Immunity protein 53 of polymorphic toxin system, from Actinoplanes xinjiangensis (possibly one domain of it), is the target: MRYLIFFETPDGGWRVPRQTLMTRLSTDWPGATLVPAAEMGVTRQRDVGWTYAEDGADIEGWSATDGSGISLEGDDDLTARFAAWYRSLVPDGITVRFSDEMYSFDVEVPAGASPGEVAELLRTS
The starting binder is a nanobody, numbered here sequentially along the chain: EVQLVESGGGLVQPGGSLRLSCAASGFTFSRTYMAWFRQAPGKEREFVAESDPDGDTDYGASVVGRFTMSRDDSKNTVYLQMNSLRAEDTAVYYCAADEPVVRFIFNYYWGQGTLVTVSS

Computed backbone of the complex, before any changes:
């Protein structure tokens, strides 16, 4: 199952800067490995790709080129942790959604949500 | 079943031209981003060209001005016209597809590749 964490702003509105994502990824997730663009298969819709592994669990993530979200595929606990992390990059006043690719799971992630709170959202839906 | 089948590779002299084709099936071609990549021996796979569903194109710096990508939705086929070929263009050329699912989530597919050799 693939997940996305995203928000909507008007054209020209606030977006996560690429540099912010890159800096925070390297700072907050030591051991994350960037995926070379050539290995991801490239559209202009995905920008930064990464993999992360911890204690036998792994996850892959990709950022939207327009800075409006990320997609995640991997371990459910790592998914919740990355979702909470991404929420923390987005201003508190912007509504952030956490959804699966089928929209069968689709919730709001409150500002300041902990990884445990996001994991509970994933489990109860 | 998804298939991407490249053709048109071969041996060509420096300064020559080739046209590659990639026939696609098993997904909704008209909504899909199509691309060409290449991989020379001992090197990482390199982006060559991309075409969005509307036919807008973008190119890698090493090929811009020499290569032209096009698509024909009626034949589910993309083309790469390669002109002014150089020895450094020698590579296996791969067709790739990114089929949209939702927002920025895609299913991506790769072809088997076609060899282009530029040698005198």
């Amino acid at each position: 199952m693939r997940y996305l964490i995203f928000f909507e702003t008007p054209d020209g509105g606030w977006r996560v800067p690429r540099q912010t994502l890159m800096t925070r990824l390297s700072t907050d997730w030591p051991g994350a490995t960037l995926v070379p663009a050539a290995e991801m298969g490239v559209t202009r819709q995905r920008d930064v790709g990464w993999t992360y592994a911890e204690d036998g669990a792994d996850i892959e993530g990709w950022s939207a080129t327009d800075g409006s979200g990320i997609s995640l595929e991997g371990d459910d606990d790592l998914t919740a942790r990355f979702a909470a992390w991404y929420r923390s990059l987005v201003p508190d006043g912007i509504t952030v959604r956490f959804s699966d690719e089928m929209y069968s799971f689709d919730v709001e992630v409150p500002a300041g949500a902990s990884p445990g709170e996001v994991a509970e959202l994933l489990r109860t839906s | 079943e998804v298939q991407l089948v490249e053709s048109g590779g071969g041996l060509v002299q420096p300064g020559g031209s080739l046209r590659l084709s990639c026939a696609a099936s098993g997904f909704t071609f008209s909504r899909t981003y199509m691309a060409w990549f290449r991989q020379a021996p001992g090197k990482e796979r390199e982006f060559v060209a991309e075409s969005d569903p509307d036919g807008d194109t973008d190119y890698g710096a090493s090929v811009v001005g020499r290569f032209t990508m096009s698509r024909d939705d009626s034949k589910n086929t993309v083309y790469l016209q390669m002109n002014s070929l150089r020895a450094e263009d020698t590579a296996v050329y791969y067709c790739a597809a990114d089929e949209p699912v939702v927002r920025f989530i895609f299913n991506y597919y790769w072809g088997q590749g076609t060899l282009v050799t530029v040698s005198s």
The structures and binding effects described here all came from computation; none was measured in an experiment.

The first variant carried Phe104Trp + Ile105Val, neighboring substitutions in CDR3. It is predicted to be a stronger binder than the starting sequence, so both changes were kept and it became the new parent sequence. Phe104 had covered a mostly greasy patch of the target: Leu4, Phe6, Ala64, Gly69, Ile70 and Ser71. Trp104 held most of that patch and added the target's Gln45, while Val105 kept Arg2 and Leu4 but gave up Ser71 and Glu101. Asp98 also lost a salt bridge to the target's Arg46. The larger aromatic surface of Trp may account for the gain, though the pair leaves the two contributions unseparated.

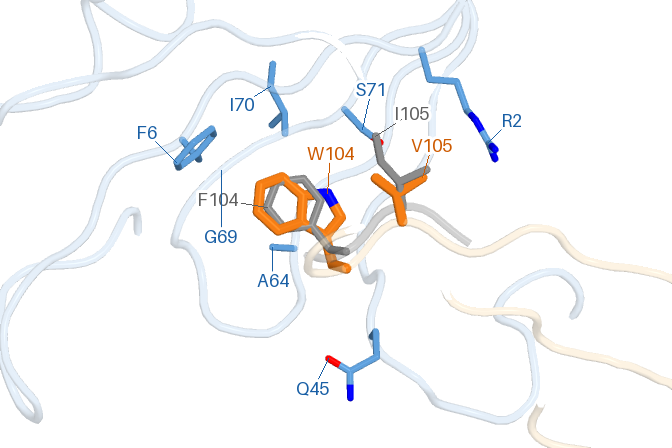
Phe104Trp + Ile105Val, with the old side chains in gray, the new ones in orange and the target's residues, including Phe6, Gln45 and Ile70, in blue. Each close-up shows one of several predicted models, with close polar atoms joined by dashes; the text goes by what most predictions agree on, which may be fewer bonds.

Next came Asp98Glu, also in CDR3. Computed binding goes up again, and Glu98 was carried forward into the parent sequence. Asp98 had hydrogen-bonded to the target's Thr43 and to the backbone of its Val42 and Thr43, and Glu98 kept all of these. Direct packing on Val42 was lost from this position, but framework Phe47 now touched that residue, and Trp104 gained a hydrogen bond to the target's Ser71. Glu has the same negative charge as Asp on a longer side chain, which probably let it keep the polar contacts while its surroundings settled differently.

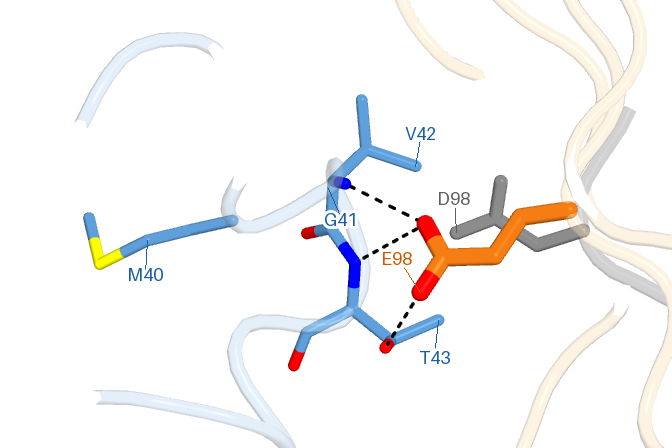
Asp98Glu beside the target's Met40, Gly41, Val42 and Thr43.

Arg103Gln + Trp104Leu, both in CDR3, made up the next variant. The pair is predicted to be strongly harmful, and the parent sequence stayed as it was. Arg103 had formed a salt bridge with the target's Glu8 and a hydrogen bond to its Tyr103; Gln103 kept only packing on Phe6. Leu104 still sat on Leu4, Ala64, Gly69 and Ile70, and reached Trp62, but lost Phe6, Gln45 and Ser71. Gln has no charge to pair with Glu8, and Leu is smaller than Trp, so either change could have contributed.

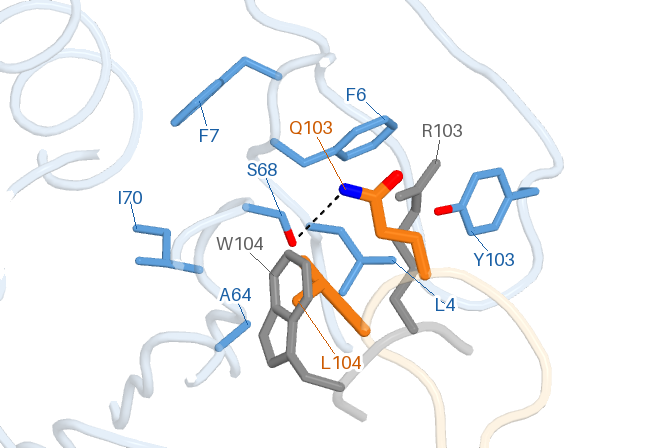
Trp104Leu + Arg103Gln, with target residues including Leu4, Phe6, Ala64, Ile70 and Tyr103.

Phe106Tyr, in CDR3, adds a single hydroxyl group. It is expected to be a much weaker binder than the parent sequence. On paper the local contacts improved: the backbone hydrogen bond to the target's Arg2 and the packing on Thr43 and Gln45 all remained, and Tyr106 gained a hydrogen bond to Gln45. Elsewhere, Phe47 lost Val42 and Trp104 lost its hydrogen bond to Ser71. These small losses do not clearly explain so large a drop; one possibility is that the added polar group is poorly tolerated here.

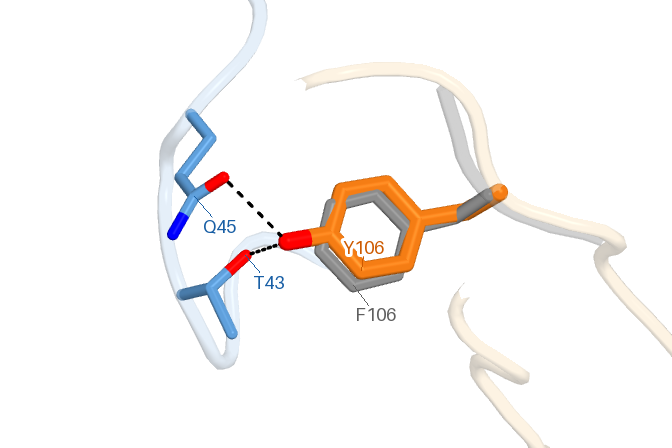
Phe106Tyr next to the target's Thr43 and Gln45.

The next variant combined Asn107Glu + Tyr108Arg, late in CDR3. Computed binding goes down sharply. Asn107 had hydrogen-bonded to the target's Arg2, and Glu107 replaced that with a salt bridge. Tyr108 had packed on the target's Arg46 and hydrogen-bonded to it, whereas Arg108 brought a second positive charge close to the same residue. Repulsion between the two arginines is a likely part of the problem, though the pair does not isolate it. A new salt bridge from Glu98 to Arg46 did not compensate.

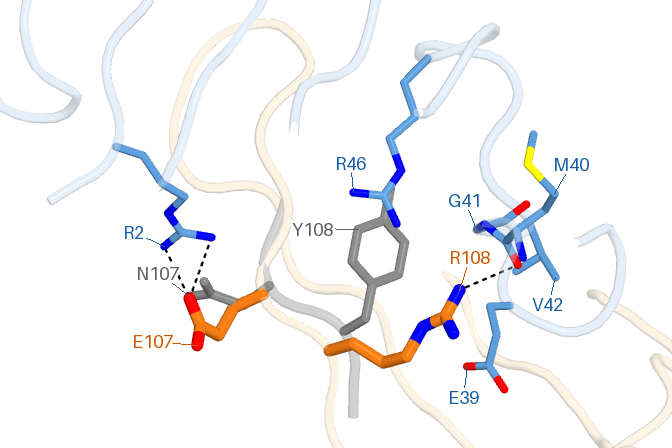
Tyr108Arg + Asn107Glu, with the target's Arg2, Glu39, Met40, Gly41, Val42 and Arg46.

Val105Thr swapped one CDR3 side chain for another of similar size. It is predicted to weaken binding by a large margin. Val105 had rested against the target's Arg2 and Leu4, but the model could not place Thr105 reliably, so its contacts are unknown. Thr is the more polar of the two, which probably suits the greasy side of Leu4 less well.

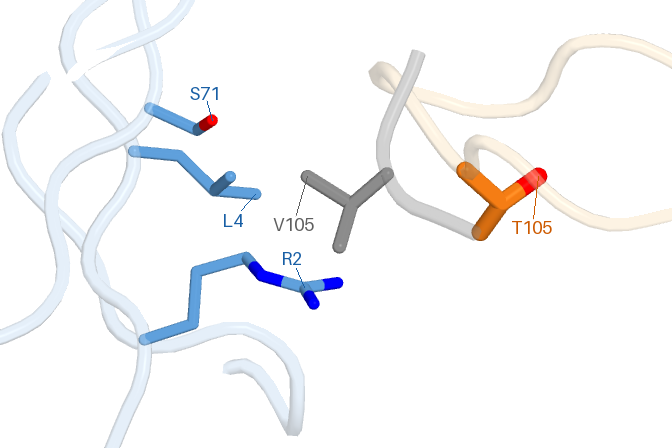
Val105Thr near the target's Arg2, Leu4 and Ser71.

Tyr33Trp + Asn107Gly paired a CDR1 substitution with one in CDR3. Together they are predicted to be very harmful. Tyr33 had packed on the target's Thr43, and Asn107 had hydrogen-bonded to Arg2. Neither new residue was positioned with any confidence. Gly107 has no side chain with which to replace the Asn hydrogen bond, a plausible loss, but the share due to Trp33 cannot be told.

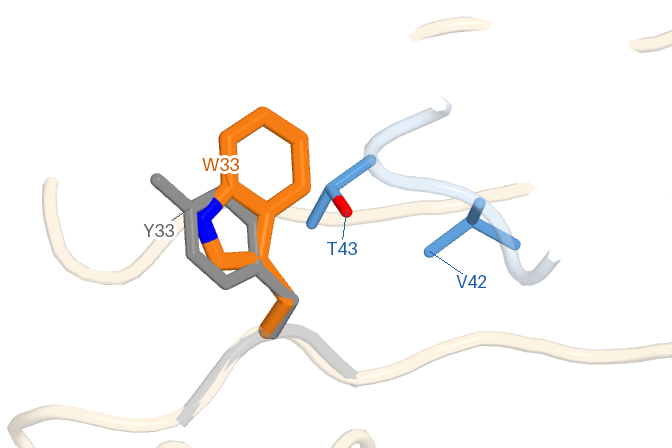
Tyr33Trp laid onto the earlier design's pose, with the target's Val42 and Thr43.

Trp104Leu was then modelled alone. By itself it is expected to be a far weaker binder than the parent sequence. Trp104 had spanned Leu4, Phe6, Gln45, Ala64, Gly69, Ile70 and Ser71 on the target, with a hydrogen bond to Ser71. Leu104 kept only Leu4 and Gly69 from that list and added Trp62. Leu is greasy enough for the patch, but it probably covers too little of it, and it cannot form the side-chain hydrogen bond.

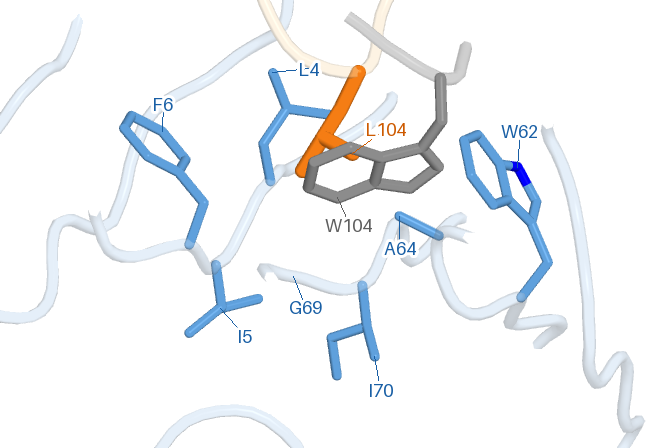
Trp104Leu over the target's Leu4, Ile5, Phe6, Trp62, Ala64, Gly69 and Ile70.

Tyr108Ile, in CDR3, is predicted to be harmful, by a clear margin though not among the largest. Tyr108 had both packed on the target's Arg46 and hydrogen-bonded to it; Ile108 made only slight contact. Ile has no polar group to offer the arginine, which likely explains part of the loss. Asp58 gained a salt bridge to the target's Arg44, but Tyr33, Glu50 and Glu98 each lost a packing contact.

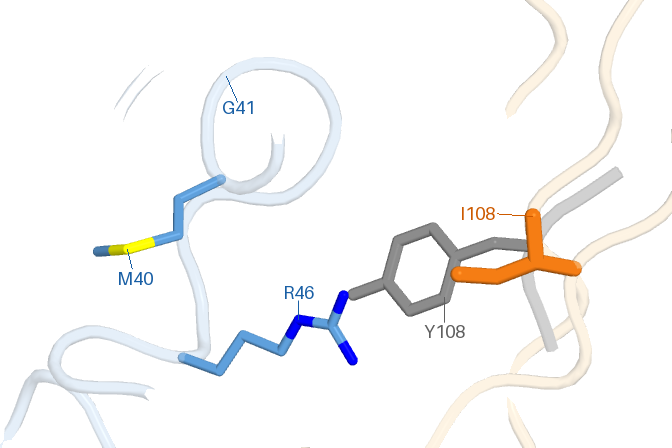
Tyr108Ile with the target's Met40, Gly41 and Arg46.

Phe106Ile replaced the same CDR3 aromatic with a branched aliphatic residue. The substitution is predicted to weaken binding greatly. Phe106 had packed on the target's Thr43 and Gln45, with its backbone hydrogen-bonded to Arg2, while the position of Ile106 remained uncertain. Ile is still greasy but lacks the flat ring, so the aromatic shape itself may matter here.

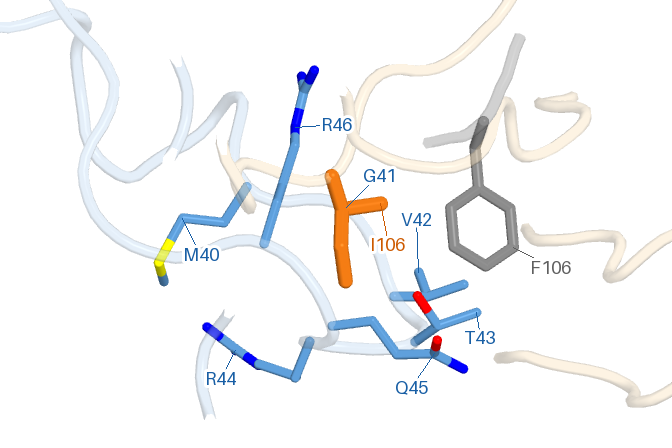
Phe106Ile laid onto the earlier design's pose, with target residues Met40 to Arg46.

Val102Thr + Tyr108Arg changed two CDR3 positions at once. Computed binding drops heavily. Val102 had packed on the target's Leu4, Glu101 and Tyr103, and Tyr108 had engaged Arg46. Neither replacement was placed dependably. Arg108 would again bring positive charge toward Arg46, and Thr102 is more polar than Val; the pair cannot say which weighed more.

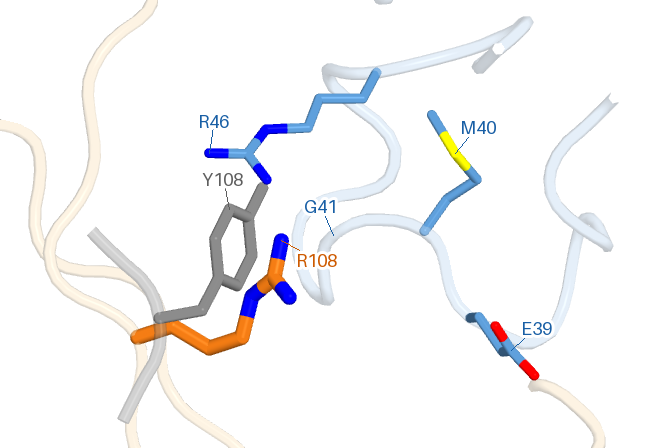
Tyr108Arg near the target's Glu39, Met40, Gly41 and Arg46.

Tyr33His, in CDR1, is expected to be a weaker binder, a plain loss rather than a severe one. His33 still packed on the target's Thr43, just as Tyr33 had, so the listed contacts do not explain the result. His is smaller and more polar than Tyr, which may make that packing less favorable.

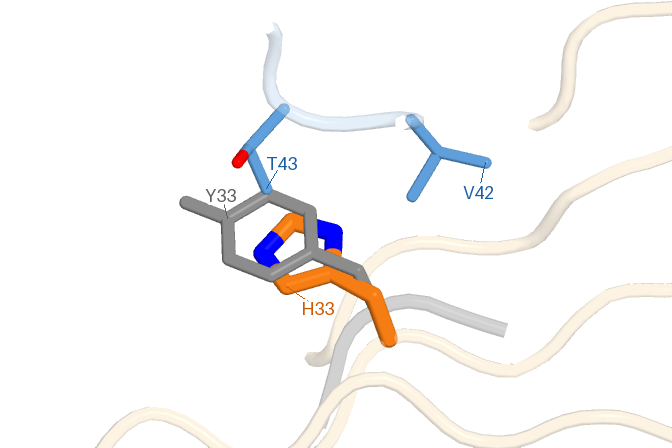
Tyr33His beside the target's Val42 and Thr43.

Val102His put a polar ring in place of a small greasy side chain in CDR3. It is predicted to be severely harmful. The parent's Val102 had sat against Leu4, Glu101 and Tyr103 of the target; the model gave no trustworthy position for His102. The likeliest reason is that a larger, more polar residue does not fit where Val did.

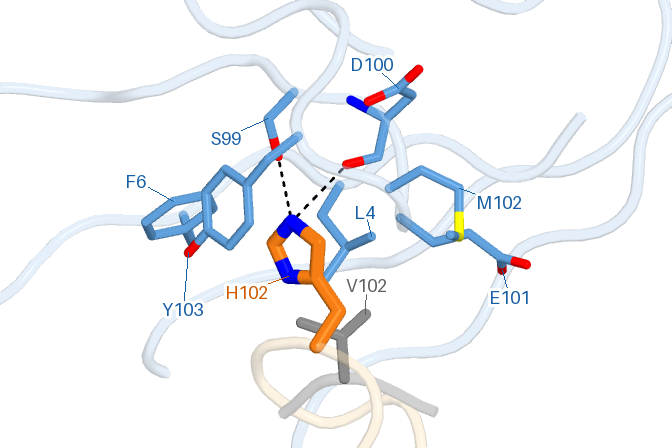
Val102His with target residues Leu4, Phe6 and Ser99 to Tyr103.

Phe106Ser + Asn107Glu altered two adjacent CDR3 residues. The variant is predicted to bind much more weakly. Ser106 kept the backbone hydrogen bond to the target's Arg2 but lost all packing on Thr43 and Gln45. Glu107 exchanged the Asn hydrogen bond to Arg2 for a salt bridge. Losing the large aromatic side chain at 106 probably cost more than the new charge pair returned, although the two effects were not separated.

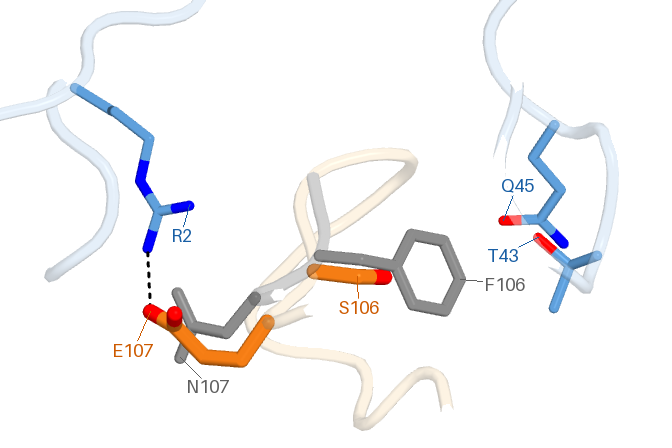
Phe106Ser + Asn107Glu near the target's Arg2, Thr43 and Gln45.

Ala35Tyr + Asn107Gln joined a CDR1 substitution to one in CDR3. Computed binding falls by a wide margin. Ala35 had made only marginal contact with the target's Val42, and Asn107 had hydrogen-bonded to Arg2. Both new side chains were left without a dependable position. Tyr is far bulkier than Ala and may not fit at 35, but Gln107 could equally be involved.

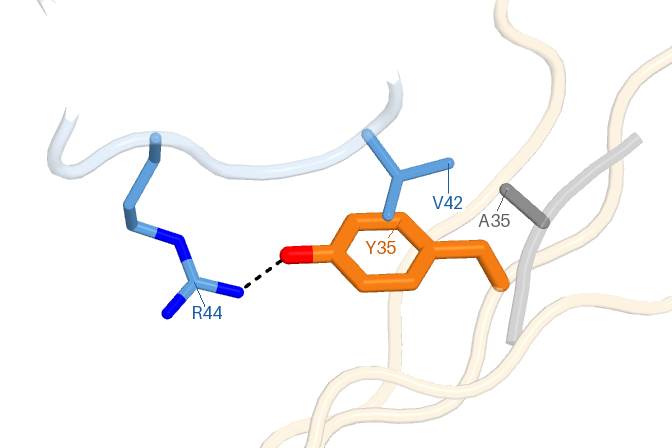
Ala35Tyr with the target's Val42 and Arg44.

Trp104Phe + Tyr108Gln, both in CDR3, is expected to be a much weaker binder. Phe104 kept most of the target's greasy patch, but lost the packing on Gln45 and the hydrogen bond to Ser71. Gln108 only grazed Gly41, Val42 and Arg46, without Tyr108's hydrogen bond to Arg46. New salt bridges, Asp58 to Arg44 and Glu98 to Arg46, did not rescue the variant. Less aromatic surface at both positions is a reasonable explanation, with the shares unknown.

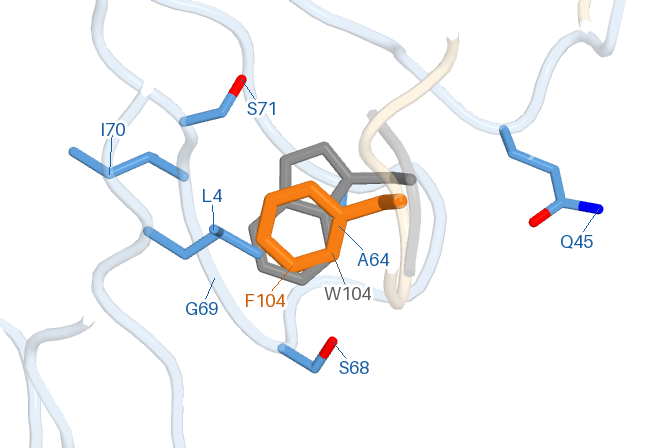
Trp104Phe among the target's Leu4, Gln45, Ala64, Ser68, Gly69, Ile70 and Ser71.

Val102Ser + Tyr108Val, again in CDR3, is predicted to be strongly harmful. The parent's contacts at stake were Val102 with Leu4, Glu101 and Tyr103, and Tyr108 with Arg46. No firm position emerged for either new residue. Ser is smaller and more polar than Val, and Val cannot hydrogen-bond through its side chain as Tyr can, so both changes plausibly hurt.

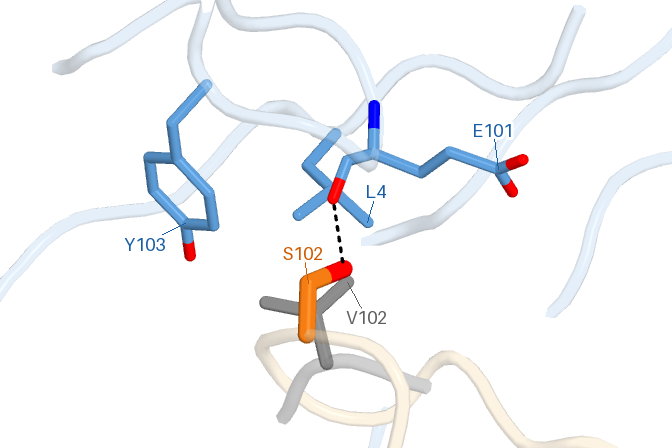
Val102Ser near the target's Leu4, Glu101 and Tyr103.

Arg103His + Phe106Glu was the last variant, with both substitutions in CDR3. It is predicted to weaken binding drastically. Arg103 had paired with the target's Glu8 and hydrogen-bonded to Tyr103, while Phe106 had packed on Thr43 and Gln45. Neither replacement could be located with confidence. Glu106 puts a charge where a greasy ring had been, a probable cost, but His103 may also have contributed.

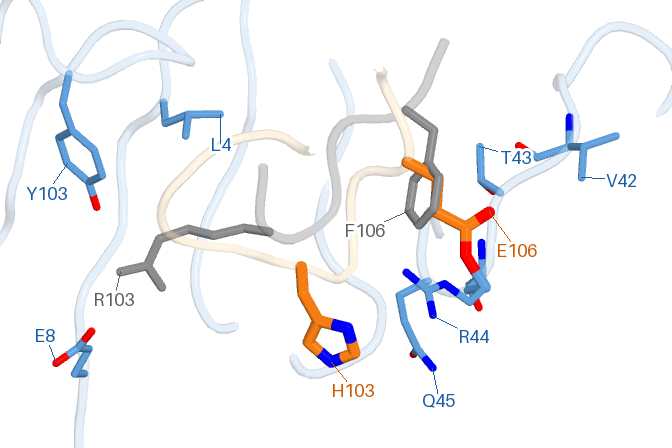
Phe106Glu + Arg103His with target residues including Leu4, Glu8, Thr43, Gln45 and Tyr103.

The best design overall is therefore the parent sequence left by the second variant, carrying Asp98Glu + Phe104Trp + Ile105Val. It is predicted to bind far more strongly than the start, with moderate confidence in its modelled interface: EVQLVESGGGLVQPGGSLRLSCAASGFTFSRTYMAWFRQAPGKEREFVAESDPDGDTDYGASVVGRFTMSRDDSKNTVYLQMNSLRAEDTAVYYCAAEEPVVRWVFNYYWGQGTLVTVSS

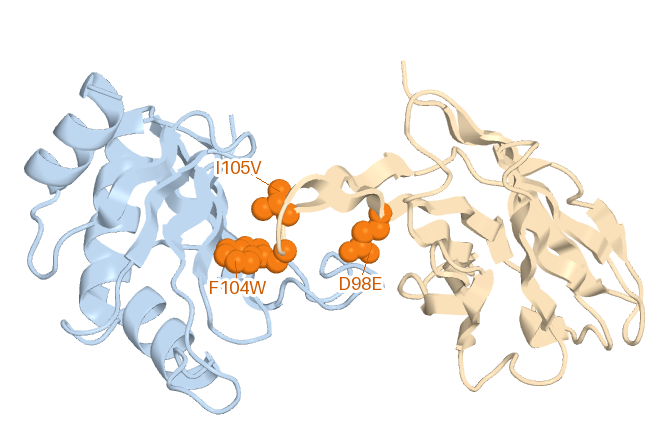
The whole final complex, with the target in pale blue, the binder in pale orange and the side chains changed from the start as orange spheres.

What this target wants, as far as the predictions go, is a CDR3 that is greasy and aromatic in the middle and carefully polar around it. Position 104 favors a large aromatic: Trp covers the patch from Leu4 and Phe6 to Ile70, and Leu alone was much worse. Position 106 favors Phe specifically, since Tyr and Ile each failed alone, and Ser and Glu failed in pairs. Val is favored at 102 and 105, against Leu4; His at 102 and Thr at 105 were each strongly unfavorable alone.

Around that core, an acidic residue suits 98, with Glu preferred to Asp for hydrogen bonds to Val42 and Thr43. Tyr suits 108, where it meets Arg46; Ile was worse alone, and Arg, Gln and Val appeared only in losing pairs. Tyr is also preferred to His at 33. Arg103, facing Glu8, and Asn107, facing Arg2, look worth keeping, but their replacements were tested only in combination, so that advice is tentative.

The predictions advise against shrinking the aromatics, putting polar groups on the Val positions and, more tentatively, bringing positive charge near Arg46. They also caution against counting contacts: several variants gained a hydrogen bond or salt bridge and were still expected to bind less well.